# Nanobody variants against ribosomal protein bL17

The target is bL17, a protein of the large ribosomal subunit, from Dictyoglomus thermophilum.

Target sequence: MRHRKAYRKLSKPTPQRKALLKALLISLFKHGKIVTTLPRAKEVTRIAEKLLTIAKEDSVHHRRLVYAWLQDRELVRKVFVDIAPKYKDRNGGYTRILKLGMRRGDAAEQAVIELV

Starting nanobody (VHH): EVQLVESGGGVVQPGGSLRLSCAASGFTSDNYVSYWYRQAAGIERELIASIFRSGYTSYVKSVKGRFTISRDNSENTMYLQMNSLRAEDTGLYYCAKLVRLGDDDDDIIVNVPLYWGQGTLVTVSS

Structure prediction before any mutation:
């Protein structure tokens, strides 16, 4: 079973997949809008929304939880001070996915992820 | 300054036709993908058609065979020919362009240069 998953486009080993997800999250919070494949976009937004929910309450414990993903103290500060406060009156829906279709008709579908 | 301006929306009977236009100006690159999206009331914006620099086109199932995307590069204008219109085609229609700045093999693309028009309203009513 593991061998078949390793040969699929999205079936990288768990440590490599986590590193990619961290890079996507870092890019999303730094830039507010990124393009990636649709499966990656779906996974990243799930995590980003959890992190933003955590970041609504600023504490040392919460900053450590977000730091585990972002690994950048200045980016963590940006999330808590600049980004998350915009969503204090919302319960979810902090991200938006826009489908872009296939780039050449034979490639994985792409999507924009955007912080709302 | 990049601008996209849609036109051609209006009221039409079921089974009718409309042709939407999207005039583009201010683009400095010819490496882009052009899109039509639509948004009905209470629904998220939906991709309906795309045309690539190569001329390759793609459509969602609900419009395939009824809608045709095309372009006139000499006038920087993109079109959507809509035939056999149905009530469910009612909505605000947007053109969009994504400027491709490099190889599309990158895992992450940042500074996404995606541009939108203001939308043109299409109403299909009996």
């Amino acid at each position: 079973m593991r061998h078949r998953k390793a040969y699929r486009k999205l079936s990288k080993p768990t440590p490599q997949r986590k590193a990619l997800l961290k890079a996507l999250l870092i890019s999303l919070f730094k830039h507010g809008k990124i393009v990636t494949t649709l499966p990656r976009a779906k996974e990243v937004t799930r995590i980003a929304e959890k992190l933003l929910t955590i970041a609504k309450e600023d504490s040392v414990h919460h900053r450590r939880l977000v730091y585990a993903w972002l690994q950048d103290r200045e980016l963590v500060r940006k999330v808590f001070v600049d980004i998350a406060p915009k969503y204090k009156d919302r319960n979810g829906g902090y991200t938006r996915i826009l489908k872009l279709g296939m780039r050449r008709g034979d490639a994985a579908e792409q999507a924009v992820i955007e912080l709302v | 300054e990049v601008q996209l301006v849609e036109s051609g929306g209006g009221v039409v009977q079921p089974g009718g036709s409309l042709r939407l236009s999207c005039a583009a100006s201010g683009f400095t690159s010819d490496n882009y993908v052009s899109y039509w999206y639509r948004q009905a009331a209470g629904i998220e914006r939906e991709l309906i058609a795309s045309i690539f620099r190569s001329g390759y086109t793609s459509y969602v199932k609900s419009v395939k065979g009824r809608f045709t995307i095309s372009r006139d590069n000499s006038e920087n204008t993109m079109y959507l020919q809509m035939n056999s219109l149905r009530a469910e085609d009612t909505g605000l229609y947007y053109c969009a362009k994504l400027v491709r700045l490099g190889d599309d093999d990158d895992d992450i693309i940042v500074n996404v240069p995606l541009y939108w028009g203001q939308g043109t309203l299409v109403t299909v009513s009996s």

The site on the target spans helical residues (Leu20, Ala23, Leu24, Ser27, His31, Arg40), strands (Lys33 to Thr36, Leu98 to Gly101, Val112) and loop residues (Met102 to Gly105, Glu109). Numbering runs sequentially along each chain and follows no antibody scheme.

Every structure and effect on binding described here is computed, not measured. Each variant is built on and compared with the baseline, the best design up to that point. Changes always refer to the nanobody.

## Y56R

Tyr56 in CDR2 rests against target Gly105. Arginine here is predicted to be tolerated, with no real gain, so the baseline keeps tyrosine. Arg56 hydrogen-bonds to the backbone of target Met102 and Arg103 and lies against Arg104. Elsewhere, binder Leu98 gains contact with target Leu100, while binder Val112 loses target Lys33 and Ile34. These gains and losses may cancel.

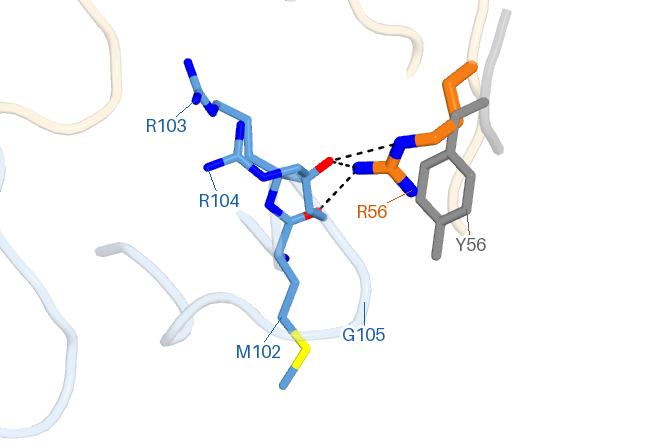
Y56R beside target Met102, Arg103, Arg104 and Gly105, with the old side chain gray, the new one orange and target residues blue. These views use one predicted model apiece and draw its polar contacts as dashes; the discussion ignores those that don't recur across predictions.

## I108L

Ile108 in CDR3 sits in a hydrophobic patch formed by target Ala23, Leu24 and Ile34. The leucine variant underperforms in silico, and its position on the target is uncertain. Since the two side chains are isomers, the patch probably favors the particular branching of isoleucine.

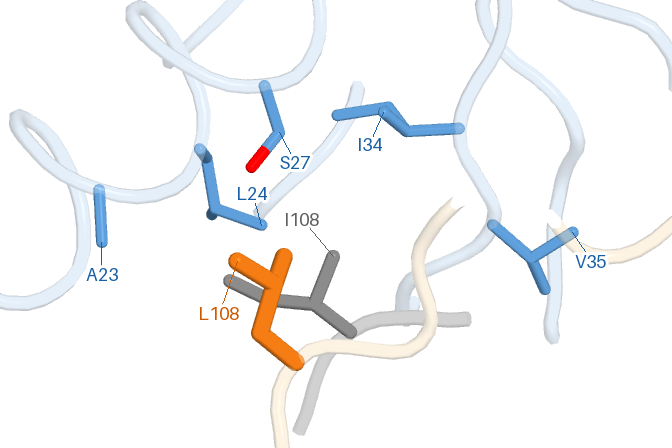
I108L among target Ala23, Leu24, Ser27, Ile34 and Val35.

## Y56F/R100F/V112T

Binder Tyr56 touches target Gly105. In CDR3, Arg100 lies near the like-charged target Arg103, and Val112 covers target Lys33, Ile34 and Val35. Changing all three is predicted to weaken binding. No reliable bound structure emerges. Threonine's hydroxyl may suit the largely nonpolar strand contact poorly, but the effects cannot be separated.

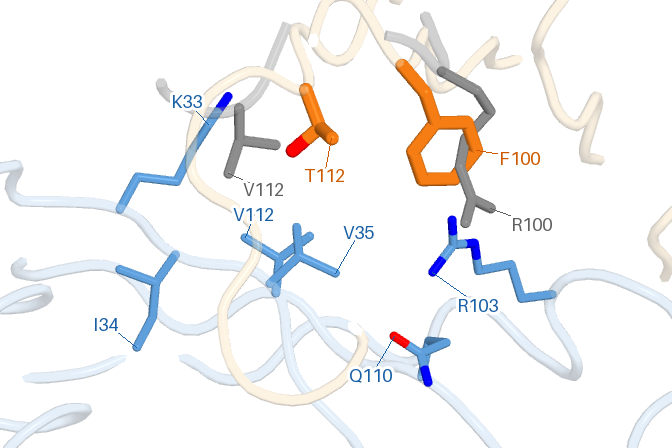
V112T and R100F with target Lys33, Ile34, Val35, Arg103, Gln110 and Val112.

## V110Y

Val110 in CDR3 leans on target His31. Tyrosine in its place is predicted to be damaging and leaves the binding mode unresolved. A plausible reading is that the space beside the histidine is too tight for an aromatic ring.

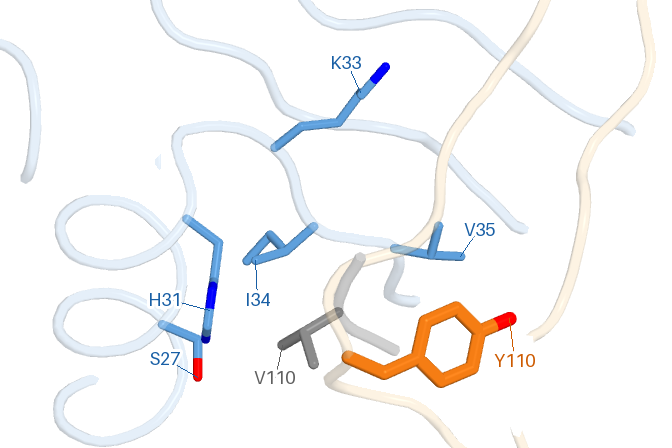
V110Y near target Ser27, His31 and Lys33 to Val35.

## V112F

Binder Val112 lies across target Lys33, Ile34 and Val35. Phenylalanine is predicted to strengthen binding, and V112F enters the baseline. The ring keeps those contacts and also reaches the target's own Val112, although binder Tyr56 loses its contact with target Gly105. Burying more of the hydrophobic strand surface likely explains the gain.

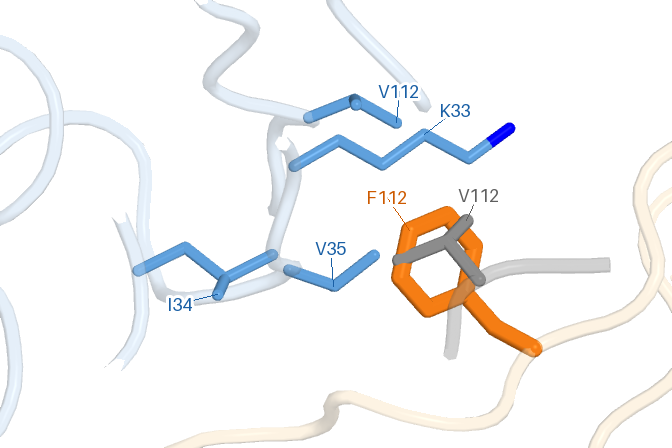
V112F against target Lys33, Ile34, Val35 and Val112.

## I109V

Ile109 in CDR3 meets target Val35 through both its side chain and a backbone-to-backbone hydrogen bond. Valine performs about equally in silico and is not carried forward. The side-chain contact disappears while the hydrogen bond survives, suggesting that this position works mainly through its main chain.

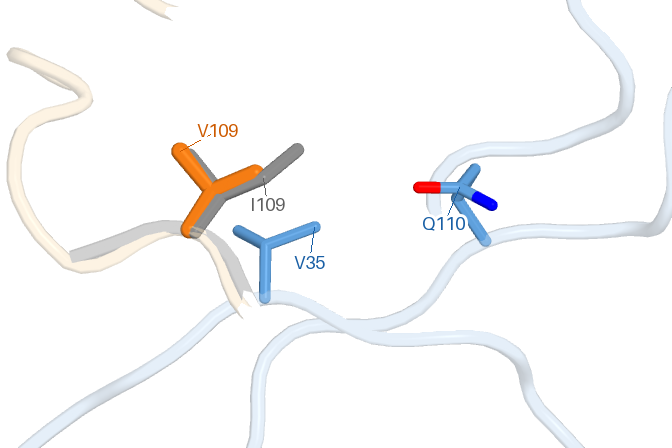
I109V with target Val35 and Gln110.

## R53K/R100Y/F112Y

Arg53 in CDR2 has no stable partner. Binder Arg100 sits near target Arg103 and hydrogen-bonds to Gln110, while binder Phe112 covers target Lys33 to Val35 and Val112. Together the changes are predicted to be severely damaging, and the nanobody cannot be placed reliably. Burying a hydroxyl at position 112 could be costly, though no change is isolated.

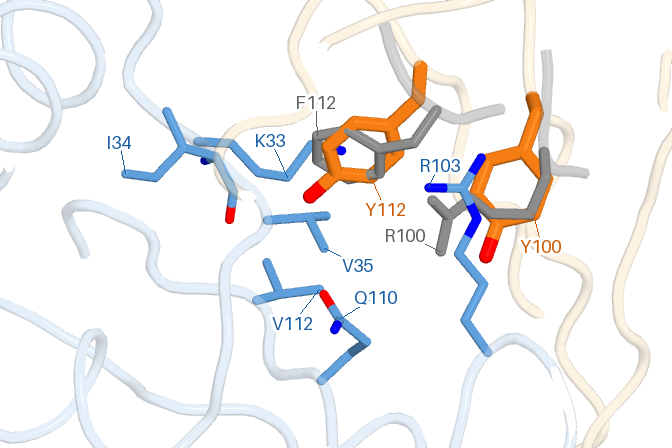
F112Y and R100Y with target Lys33 to Val35, Arg103, Gln110 and Val112.

## Y35R/F52N/D107I

Tyr35 in CDR1 touches target Leu100 and hydrogen-bonds to its backbone. Phe52 in CDR2 meets target Met102 and Arg103. Asp107 in CDR3 touches target Leu20, makes a backbone hydrogen bond with Thr36 and forms a salt bridge with Arg40. This variant greatly underperforms in silico, with no dependable model of the complex. Losing either aromatic ring, the charge pair or some combination could be responsible.

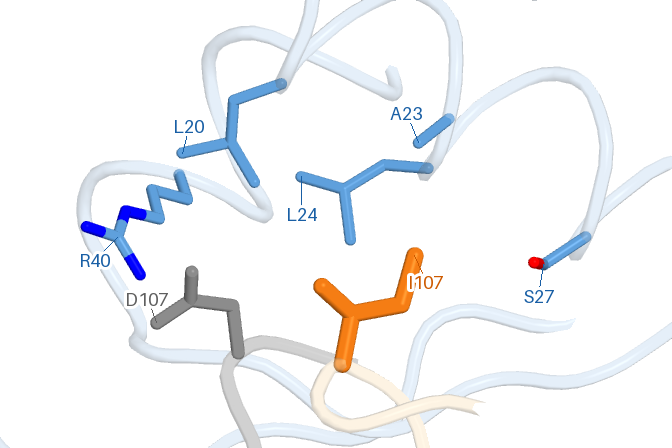
D107I near target Leu20, Ala23, Leu24, Ser27 and Arg40.

## V110A

This change shortens binder Val110, the neighbor of target His31. It is predicted to weaken binding sharply, and the bound arrangement becomes uncertain. Alanine probably leaves the space underfilled. Taken with V110Y, this suggests a preference for a side chain of about valine's size.

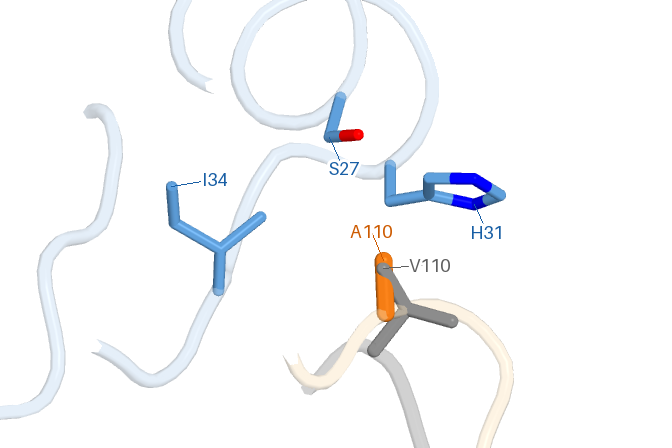
V110A beside target Ser27, His31 and Ile34.

## F52V

The ring of binder Phe52 rests on target Met102 and Arg103. Replacing it with valine is predicted to be highly damaging. No trustworthy contacts can be assigned, but a short, branched side chain probably cannot reach the target loop.

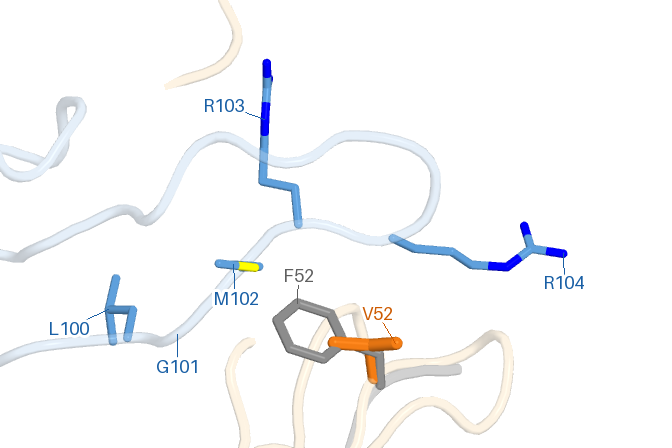
F52V, laid onto the baseline's pose, with target Leu100 to Arg104.

## R53Y/L98W/R100S

Binder Arg53 makes no lasting contact, Leu98 in CDR3 only grazes target Leu100, and binder Arg100 hydrogen-bonds to target Gln110 near Arg103. In silico, the combination underperforms by a wide margin and finds no convincing placement. Crowding by tryptophan is one possible cause, but either arginine replacement could also contribute.

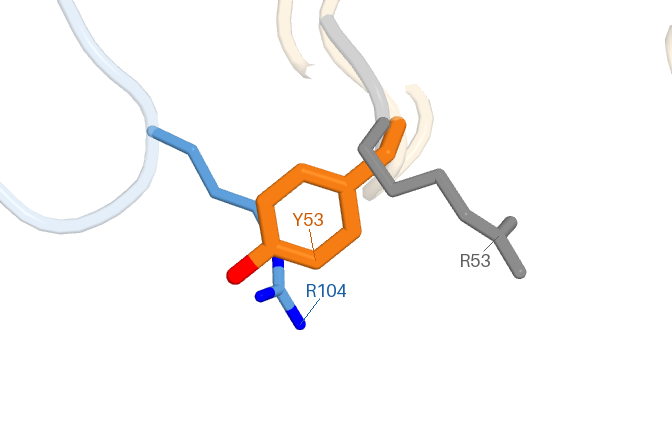
R53Y, superposed on the baseline's pose, with target Arg104.

## N111R

Asn111 in CDR3 has no consistent contact with the target. Arginine is predicted to weaken binding greatly, leaving the complex poorly defined. The contacts do not explain this. Asparagine might help shape the loop between binder Val110 and Phe112.

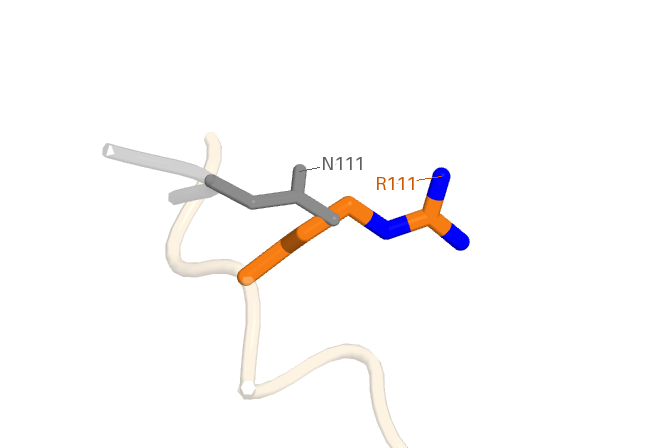
N111R, laid onto the baseline's pose, with no target residue close enough to draw.

## V33D

Val33 in CDR1 has no regular partner on the target. Aspartate is predicted to be strongly advantageous, and V33D joins V112F in the baseline. Asp33 forms a salt bridge with target Arg103. Binder Ser50 and Tyr56 gain hydrogen bonds to the backbone of target Leu100 and Gly105, respectively, and binder Arg100 now lies against target Arg103. The negative charge likely helps seat this basic target loop and may ease repulsion between the arginines.

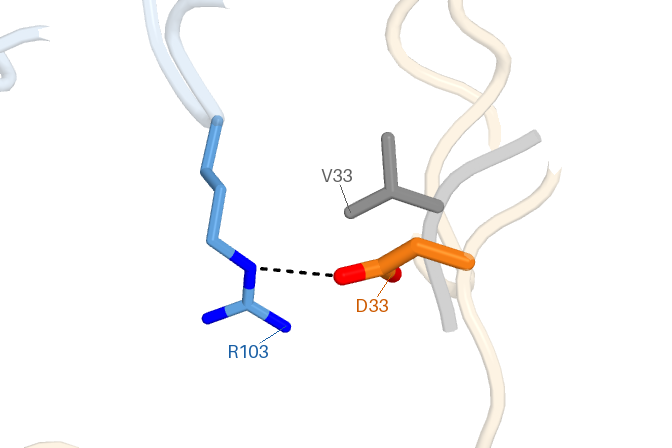
V33D beside target Arg103.

## D33P

Binder Asp33 pairs with target Arg103. Proline at this position is predicted to weaken binding. It makes no stable target contact, and binder Leu98, Arg100 and Asp107 lose their packing against target Leu100, Arg103 and Leu20, respectively. Loss of the salt bridge is the simplest explanation.

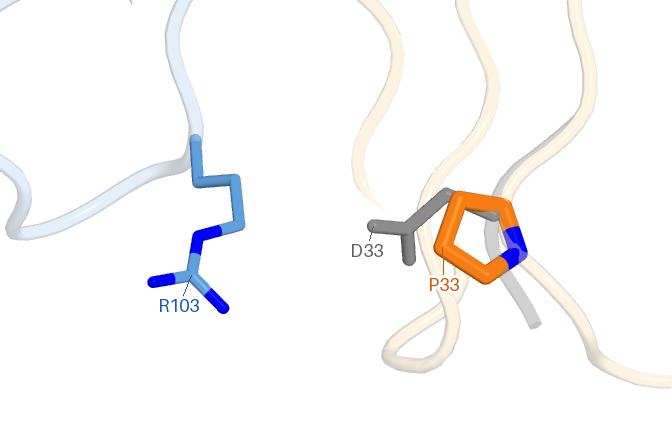
D33P with target Arg103.

## D33Y

Here tyrosine replaces binder Asp33, the partner of target Arg103. The variant underperforms heavily in silico, so aspartate stays. Tyr33 finds no lasting partner. Binder Asp104 now touches target Arg103 and binder Asp105 forms a salt bridge with it, but binder Arg100 no longer rests against it. Binder Leu47 also loses target Lys99, and binder Ser50 its hydrogen bond to target Leu100. An acid supplied from CDR3 apparently does not make up for these losses.

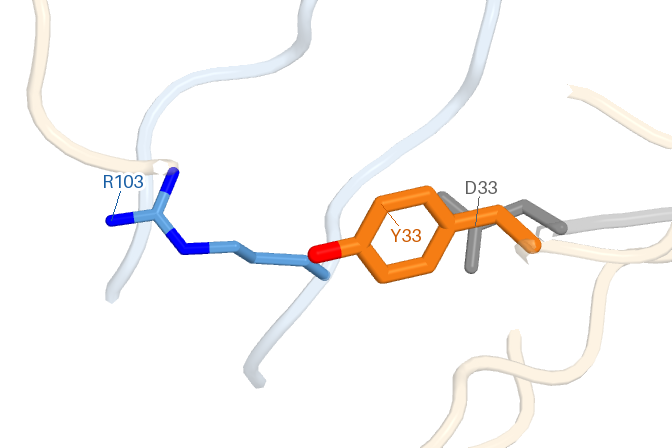
D33Y next to target Arg103.

## F52M/R100Y/P113E

Binder Phe52 covers target Gly101, Met102 and Arg103. Binder Arg100 lies against target Arg103 and hydrogen-bonds to Gln110, while Pro113 in CDR3 has no stable contact. The combination outperforms the baseline in silico, and all three changes are carried forward.

Met52 touches target Arg103, Tyr100 hydrogen-bonds to it, and Glu113 just brushes target Lys33. Binder Tyr56 gains packing against target Met102 and Gly105, though binder Ser50 loses its hydrogen bond to target Leu100. Removing a positive charge beside Arg103 may help, and methionine may offer the reach that valine lacks, but no single change can be credited.

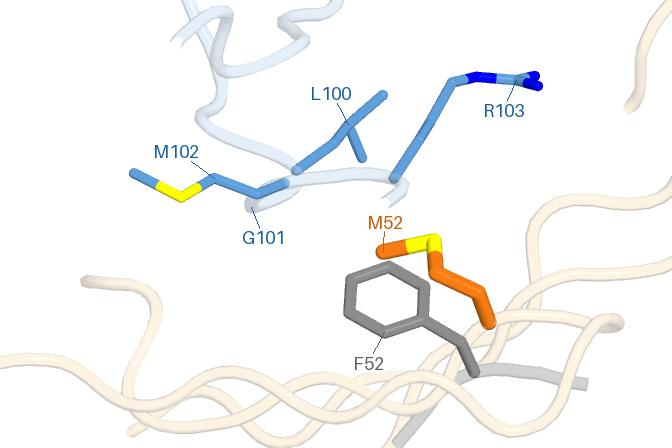
F52M with target Leu100, Gly101, Met102 and Arg103.

## L98F

Binder Leu98 contacts target Leu100. Phenylalanine is predicted to be tolerated without clear benefit, and leucine remains. The ring touches target Val35 as well as Leu100. There seems to be room for it, but the contacts do not show why the wider coverage brings no gain.

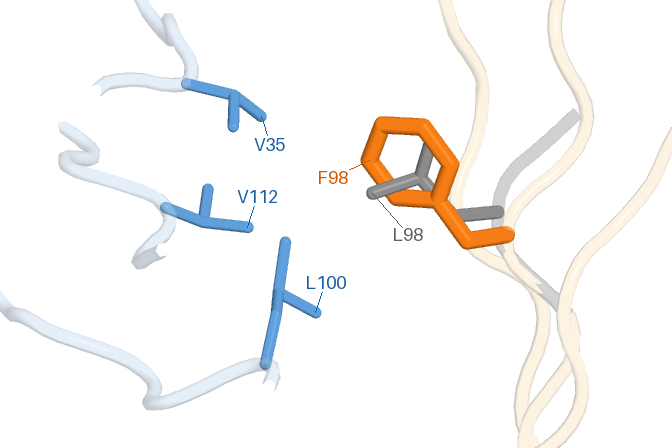
L98F among target Val35, Leu100 and Val112.

## Y100F

Binder Tyr100 hydrogen-bonds to target Arg103. Removing its hydroxyl leaves predicted binding essentially unchanged, and the baseline keeps tyrosine. Phe100 makes only glancing contact with that arginine, so the hydrogen bond probably contributes little.

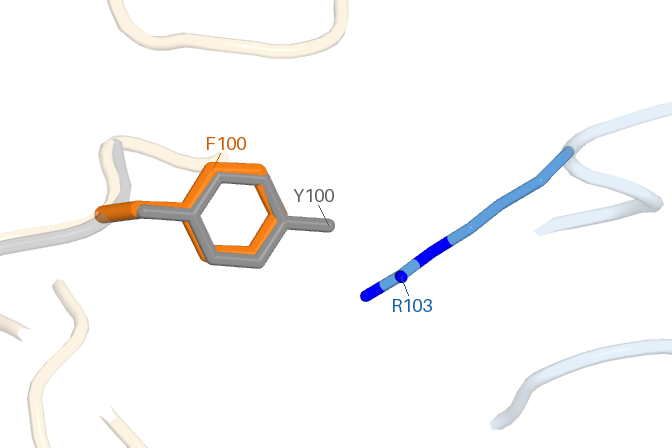
Y100F beside target Arg103.

## V33D/F52M/R100Y/V112F/P113E

The best design of the series carries these five changes. It far outperforms the starting nanobody in silico, and its interface is modelled with confidence.

Final sequence: EVQLVESGGGVVQPGGSLRLSCAASGFTSDNYDSYWYRQAAGIERELIASIMRSGYTSYVKSVKGRFTISRDNSENTMYLQMNSLRAEDTGLYYCAKLVYLGDDDDDIIVNFELYWGQGTLVTVSS

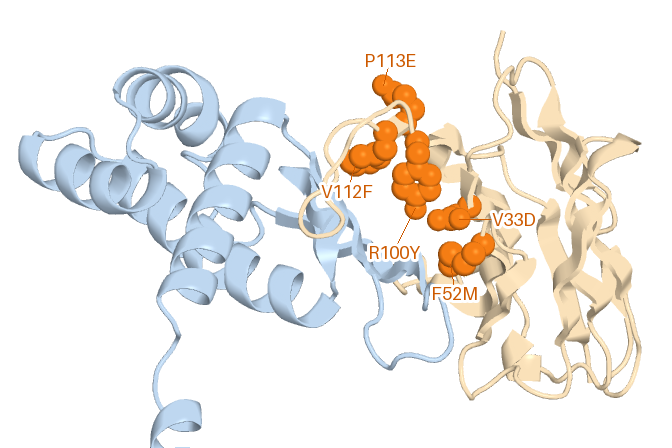
The final complex, with the target pale blue, the binder pale orange and side chains that differ from the start as orange spheres.

## What bL17 wants from a binder

The predictions favor a closely fitted CDR3. Binder Asp107 pairs with target Arg40, Ile108 meets target Ala23 and Leu24, and position 109, as isoleucine or valine, bonds to the backbone of target Val35. Valine suits position 110 beside target His31, and phenylalanine at 112 covers the hydrophobic strand surface. Around target Leu98 to Leu100, the modelled interface uses aromatic or nonpolar binder residues: Tyr35, leucine or phenylalanine at 98, and framework Tyr37, Leu47 and Trp116, the last three untested.

Near target Arg103, the predictions favor aspartate at binder position 33, although its salt bridge is not among the final model's steady contacts. They also accommodate a long or aromatic hydrophobic residue at 52, an uncharged aromatic at 100, and tyrosine or arginine at 56.

In the binder, the predictions argue against leucine at 108, alanine or tyrosine at 110, valine at 52, arginine at 111, and trading Asp33 for proline or tyrosine.